Scientist: Which surface does the binder cover on this target, a hemerythrin-like domain-containing protein from Pseudomonadota? Here are the sequences.

Target: MQWEDEYSVGVAELDDQHKGIIDLFTVINAAIDSREGWSDVFFKLEKLREHARFHFAVEVSLMRMHGYSKLAEHVEQHKHFLDKLDQLQMTTLSRQVTMNTIEYLGNWYSEHMKTQDREFVRYIIDHGKVNLTHPPAA

Starting binder: QRERERRERLKRMVERAIGFLRSVLRRAKSGELDDDDDGVLSFYAKNFDEETVERAAASLRRIFLAQ

Colleague: A mostly helical face, with hydrophobic target residues such as F54, L62, M65, V75 and L82 among charged ones such as E13, R53 and R64. All three binder helices reach it. Every structure here, and every gain, loss or tie, is calculated rather than measured. Each candidate is compared with the baseline, the best design so far.

Scientist: What happens when the binder takes G39->R, N47->F and R55->Q?

Colleague: Predicted binding is essentially unchanged, so the baseline stays. Loop position 39 has no lasting target contact either way. In helix 2, F47 keeps the asparagine's contact with target L82 and its backbone hydrogen bond to target R53, which needs no particular side chain. In helix 3, Q55 rests against target F54, as the arginine does.

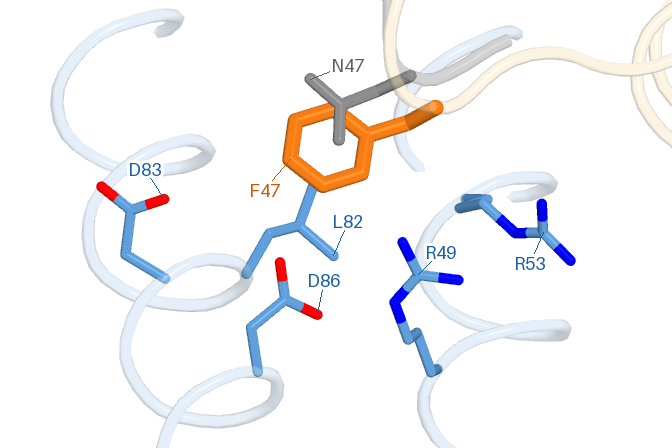
Binder N47->F is shown near target R53 and L82, with the old side chain gray, the new one orange and target residues blue. Throughout, dashed lines are the polar contacts of just the one model drawn; a bond that most other predictions lack is treated as absent in the text.

Scientist: And R55->Q alone?

Colleague: It is predicted to be harmless, with no gain to carry forward. Glutamine still lies against target F54, suggesting that this contact doesn't need a positive charge.

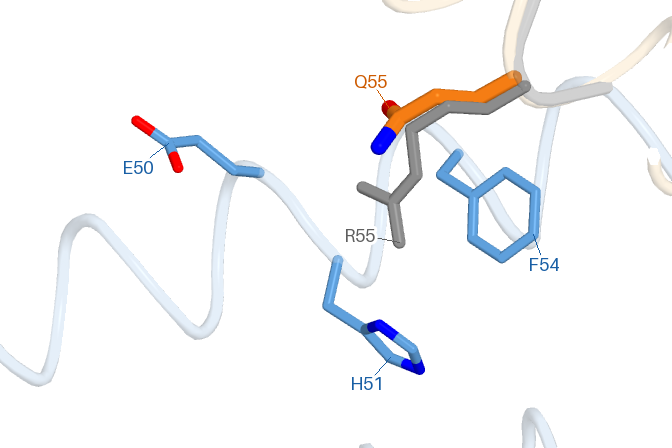
Binder R55->Q is shown with target E50, H51 and F54.

Scientist: What about S30->R, V40->E and A66->P?

Colleague: Computed binding goes up, and all three enter the baseline. Binder V40, in helix 2, touches target A72 and V75, whereas E40 forms a salt bridge with target R64. Binder F48 also gains contact with target F56. Positions 30 and 66 make no consistent target contact before or after. The charge pairing is a plausible reason, but no swap is isolated.

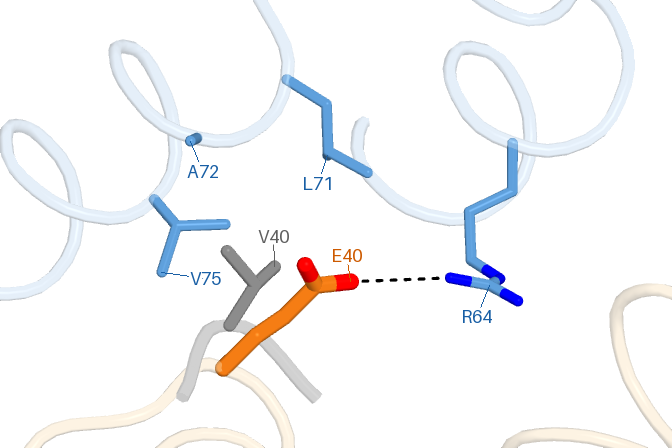
Binder V40->E is shown with target R64, L71, A72 and V75.

Scientist: How do A17->L, A56->W and F64->W fare?

Colleague: They are predicted to weaken binding greatly. Binder L17 adds target S61 to the alanine's contact with M65. Binder W56 keeps target A57 and V58 and adds hydrogen bonds, while W64 loses target V130. The binder shifts, breaking its contacts from F20 and E40 to target R64. The added bulk may prevent it from seating as before.

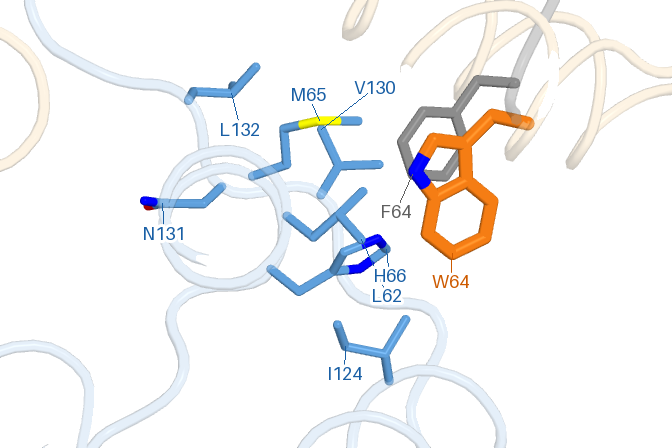
Binder F64->W is shown with target L62, M65, H66 and V130.

Scientist: What does L60->Q do?

Colleague: Predicted binding is sharply reduced. The binder's leucine, in helix 3, nestles against target S61, L62 and M65. With glutamine the binder sits differently, and this residue only grazes target E13, D16 and Q17. A polar amide is probably a poor fit for the leucine's largely oily site.

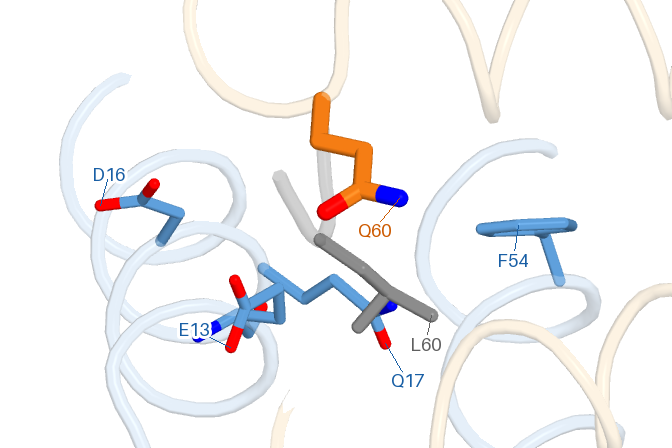
Binder L60->Q is shown near target E13, D16 and Q17, with the old binder overlaid on the new placement.

Scientist: Suppose the swaps are E40->D, T52->D and L65->A.

Colleague: Computed binding goes down a long way. The shorter binder D40 gives up the salt bridge to target R64 and touches L71. Binder D52 turns the threonine's contact with target R53 into a salt bridge, and position 65 stays off the interface. Binder F43 also loses target V75 and H78. A new charge pair evidently doesn't guarantee a gain.

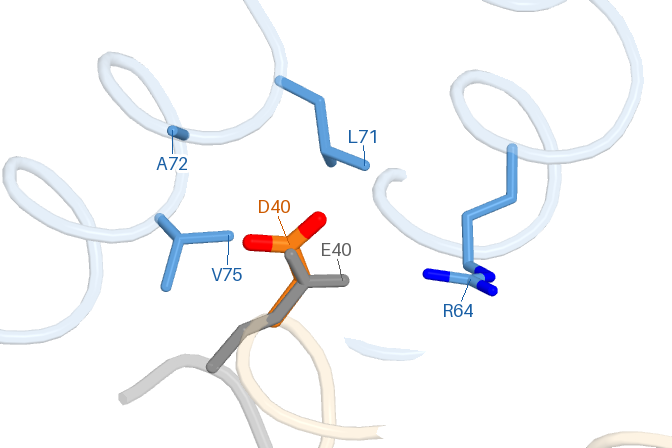
Binder E40->D is shown with target R64, L71, A72 and V75.

Scientist: And E40->M with N47->Q and R62->N?

Colleague: That combination is predicted to be harmful. Binder M40 trades the bridge to target R64 for contact with L71 and V75, while Q47 keeps the asparagine's partners. In helix 3, N62 hardly reaches target E13, which the arginine pairs with. Removing these charge pairs could explain the decline, though their shares are unknown.

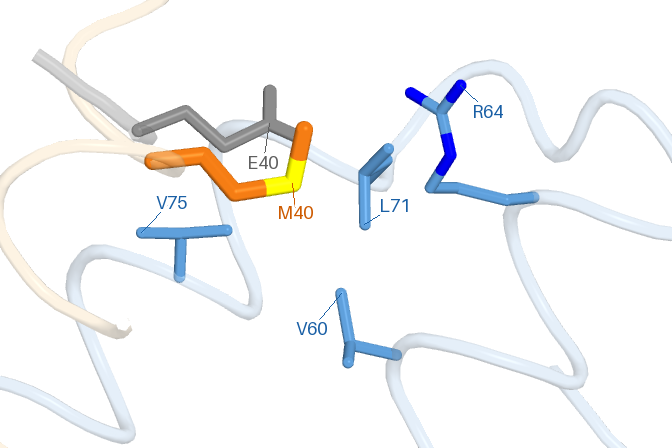
Binder E40->M is shown with target V60, R64, L71 and V75.

Scientist: What comes of F20->Y?

Colleague: It is predicted to diminish binding. Both rings lie against target R64 from binder helix 1, but helix 2 contacts rearrange: binder F43 loses target V75 and H78, and binder Y44 gains a hydrogen bond to H78. The extra hydroxyl may disturb the fit, though the local contact doesn't show how.

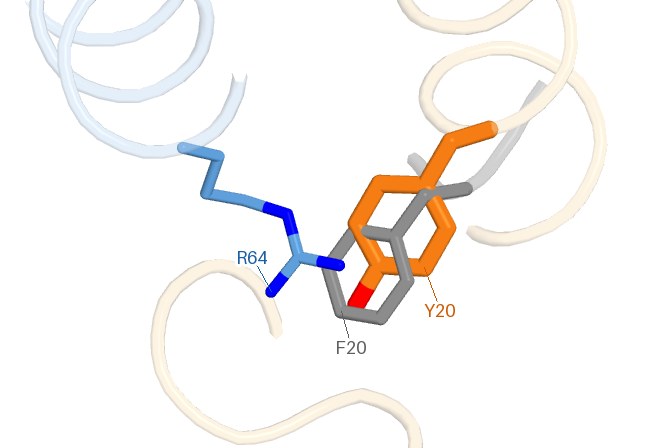
Binder F20->Y is shown with target R64.

Scientist: How about L10->M, E40->P and L60->I?

Colleague: Predicted binding is much reduced. Binder position 10 only brushes target K129 either way. Binder P40 exchanges the salt bridge for target L71 and V75, and I60 keeps target L62 but loses S61 and M65. Isoleucine branches closer to the backbone than leucine and may fill the site poorly, but the proline could also contribute.

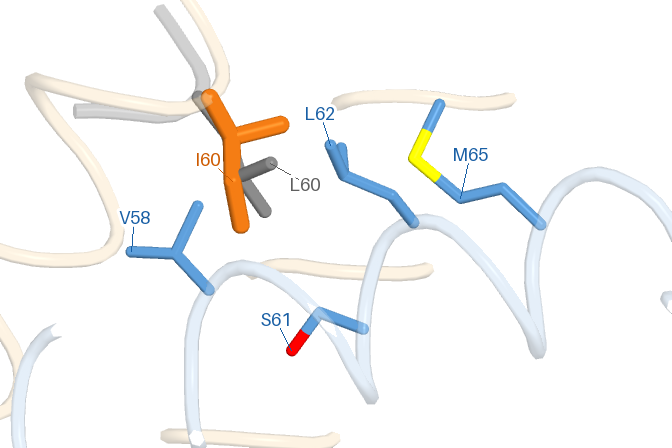
Binder L60->I is shown with target V58, S61, L62 and M65.

Scientist: What is the effect of F43->S?

Colleague: Computed binding goes down. From binder helix 2, the phenylalanine spans target V75, H78, K79 and L82, whereas serine scarcely reaches V75. That stretch seems to need a broad hydrophobic side chain to cover it.

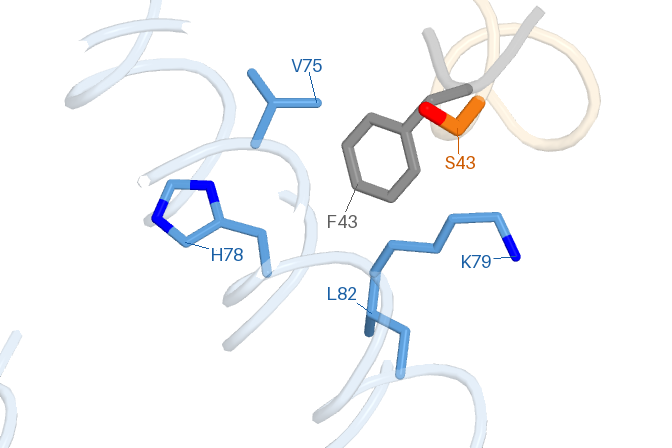
Binder F43->S is shown with target V75, H78, K79 and L82.

Scientist: And F64->W by itself?

Colleague: It is predicted to be very harmful. At the end of binder helix 3, tryptophan keeps the phenylalanine's contacts with target L62, M65, H66 and V130, and adds I124. Those contacts don't explain the loss, although the larger ring may fit awkwardly. This swap could also account for much of the earlier decline with A17->L and A56->W.

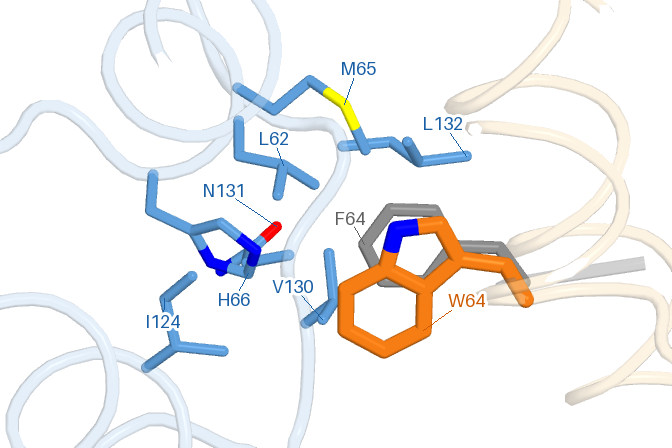
Binder F64->W is shown with target L62, M65, H66, I124 and V130.

Scientist: What does K46->L bring?

Colleague: Predicted binding is about unchanged, and the lysine stays. In this baseline, binder K46 in helix 2 only skims target D83 and D86, and leucine makes no lasting contact. There seems to be little to lose here.

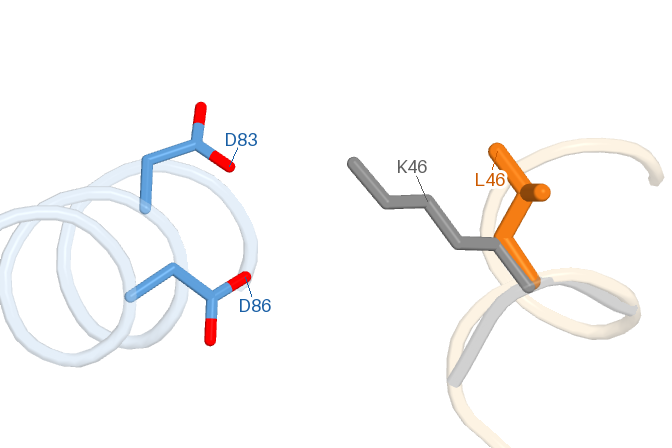
Binder K46->L is shown with target D83 and D86.

Scientist: How does V14->I do?

Colleague: It is predicted to boost binding and joins the baseline. Valine in binder helix 1 hardly meets target M65, while isoleucine settles against it, and binder A17 loses its own contact there. The extra carbon probably lets position 14 cover the hydrophobic methionine better.

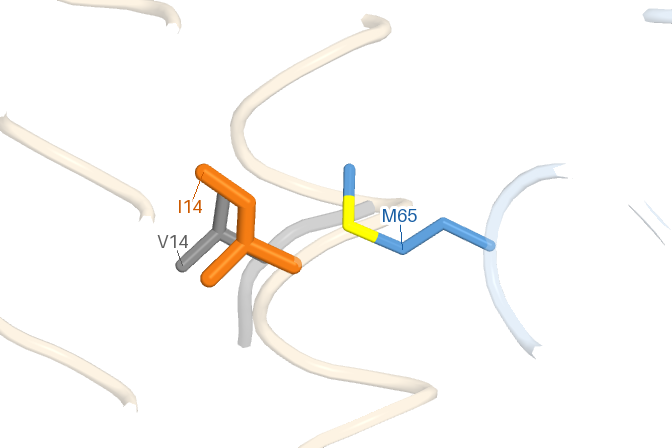
Binder V14->I is shown with target M65.

Scientist: What about F20->W?

Colleague: Computed binding goes down steeply. The binder's tryptophan keeps target R64 and adds V60, but binder I14 and L60 both lose target M65. As with tyrosine, a bigger side chain here appears to upset contacts elsewhere.

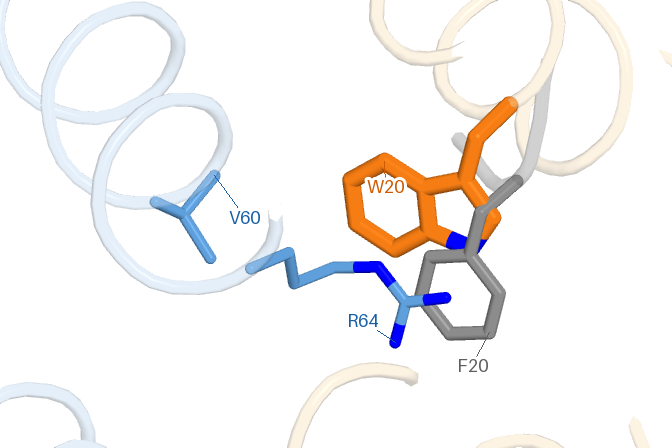
Binder F20->W is shown with target V60 and R64.

Scientist: And F20->W together with N47->F and R55->Q?

Colleague: This candidate is predicted to weaken binding severely. Binder W20 still meets target R64, F47 adds target R49 while keeping R53 and L82, and Q55 stays on target F54. Binder F43 loses target V75. The tryptophan is the likely cause, since it is costly alone and the other swaps appear in a neutral candidate.

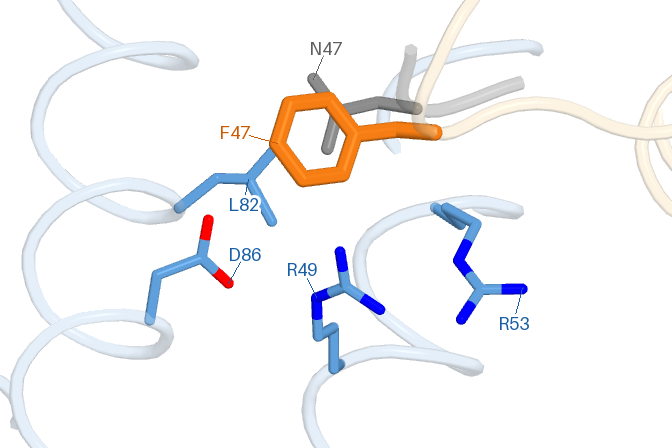
Binder N47->F is shown with target R49, R53, L82 and D86.

Scientist: What if F20->W comes with L21->M and K46->R?

Colleague: Predicted binding is heavily reduced. Binder W20 remains against target R64, and M21, like the leucine, only skirts target A57 and S61. In the current baseline binder K46 forms a salt bridge with target D86, whereas R46 sits near the positive target K79. Repulsion may contribute, but the tryptophan could suffice.

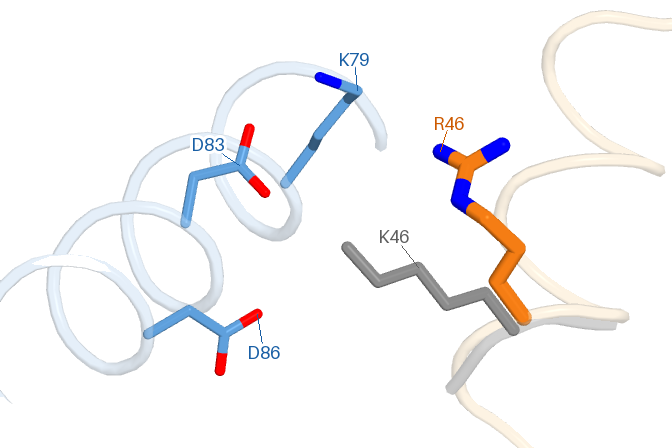
Binder K46->R is shown with target K79, D83 and D86.

Scientist: What follows from E40->D, L60->F and R62->E?

Colleague: Computed binding goes far down, and the binder has no reliable placement, so new contacts can't be read. In the baseline, binder E40 now touches target V75, L60 meets target S61, L62 and M65, and R62 pairs with target E13. Phenylalanine might crowd the leucine's site and glutamate might repel E13, but both are inferences.

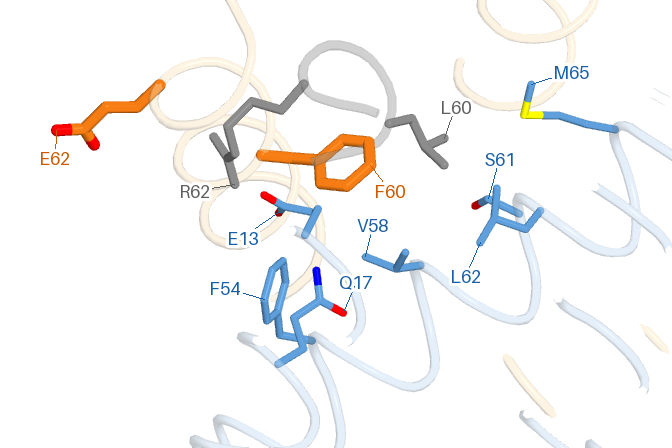
Binder L60->F and R62->E are shown near target E13, S61, L62 and M65, with the variant overlaid on the earlier design's placement.

Scientist: And F48->N?

Colleague: It is predicted to diminish binding substantially. From the loop between binder helices 2 and 3, phenylalanine lies against target R53, F56 and A57. Asparagine makes only glancing contact with R53 and A57, probably leaving that nonpolar patch poorly covered.

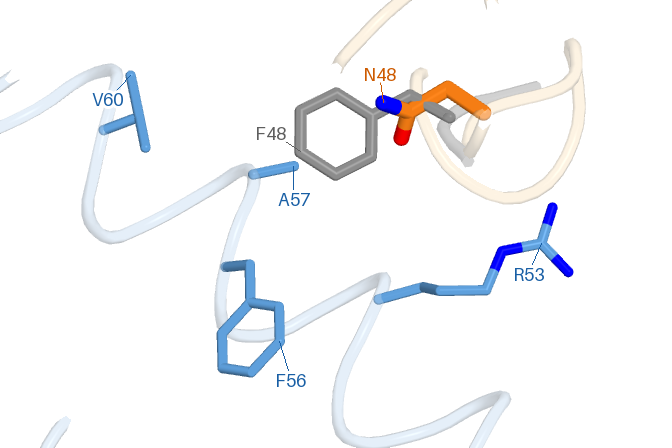
Binder F48->N is shown with target R53, F56, A57 and V60.

Scientist: How do F48->V, R55->H and L60->V turn out?

Colleague: Predicted binding is greatly reduced. Binder V48 loses target F56 and A57 and hardly touches R53. Binder H55 keeps target F54, while V60 keeps target L62 but loses S61 and M65. Valine looks too short at both sites, though neither swap is isolated.

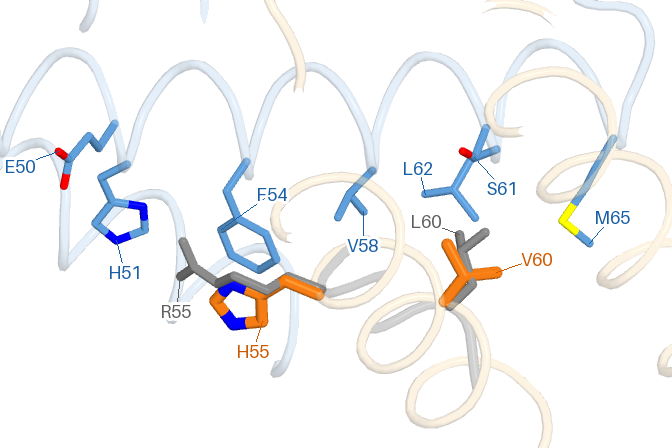
Binder L60->V and R55->H are shown with target F54, S61, L62 and M65.

Scientist: Which design is best overall?

Colleague: The one carrying V14->I, S30->R, V40->E and A66->P. Its predicted binding is much improved over the start, and its interface is modelled with confidence.

Final binder: QRERERRERLKRMIERAIGFLRSVLRRAKRGELDDDDDGELSFYAKNFDEETVERAAASLRRIFLPQ

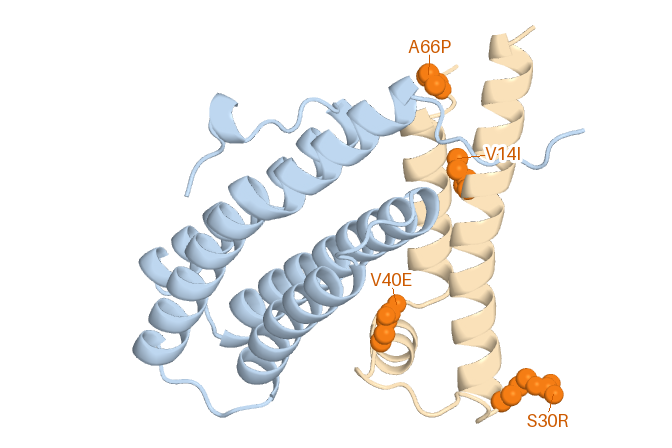
The final complex has the target in pale blue and the binder in pale orange, with side chains that differ from the start as orange spheres.

Scientist: So what does this target want from a binder?

Colleague: The predictions favor closely fitting hydrophobic side chains. Around target L62 and M65, that means binder I14, L60 and F64. Binder F43 covers the stretch from target V75 to L82, F48 covers target F56 and A57, and F20 lies against target R64.

At the polar edge, the favored design pairs binder R62 with target E13 and hydrogen-bonds binder S59 to target E13 and Q17, though neither position is tested alone. Binder E40 comes with a gain, but its bridge to target R64 is absent from the final model. Binder positions 46, 47 and 55 tolerate some change.

The predictions argue against larger rings at binder positions 20 and 64, and against small polar residues at 43 and 48. Every candidate that replaces binder L60 fares far worse. Fit seems to matter more than extra bulk or additional contacts.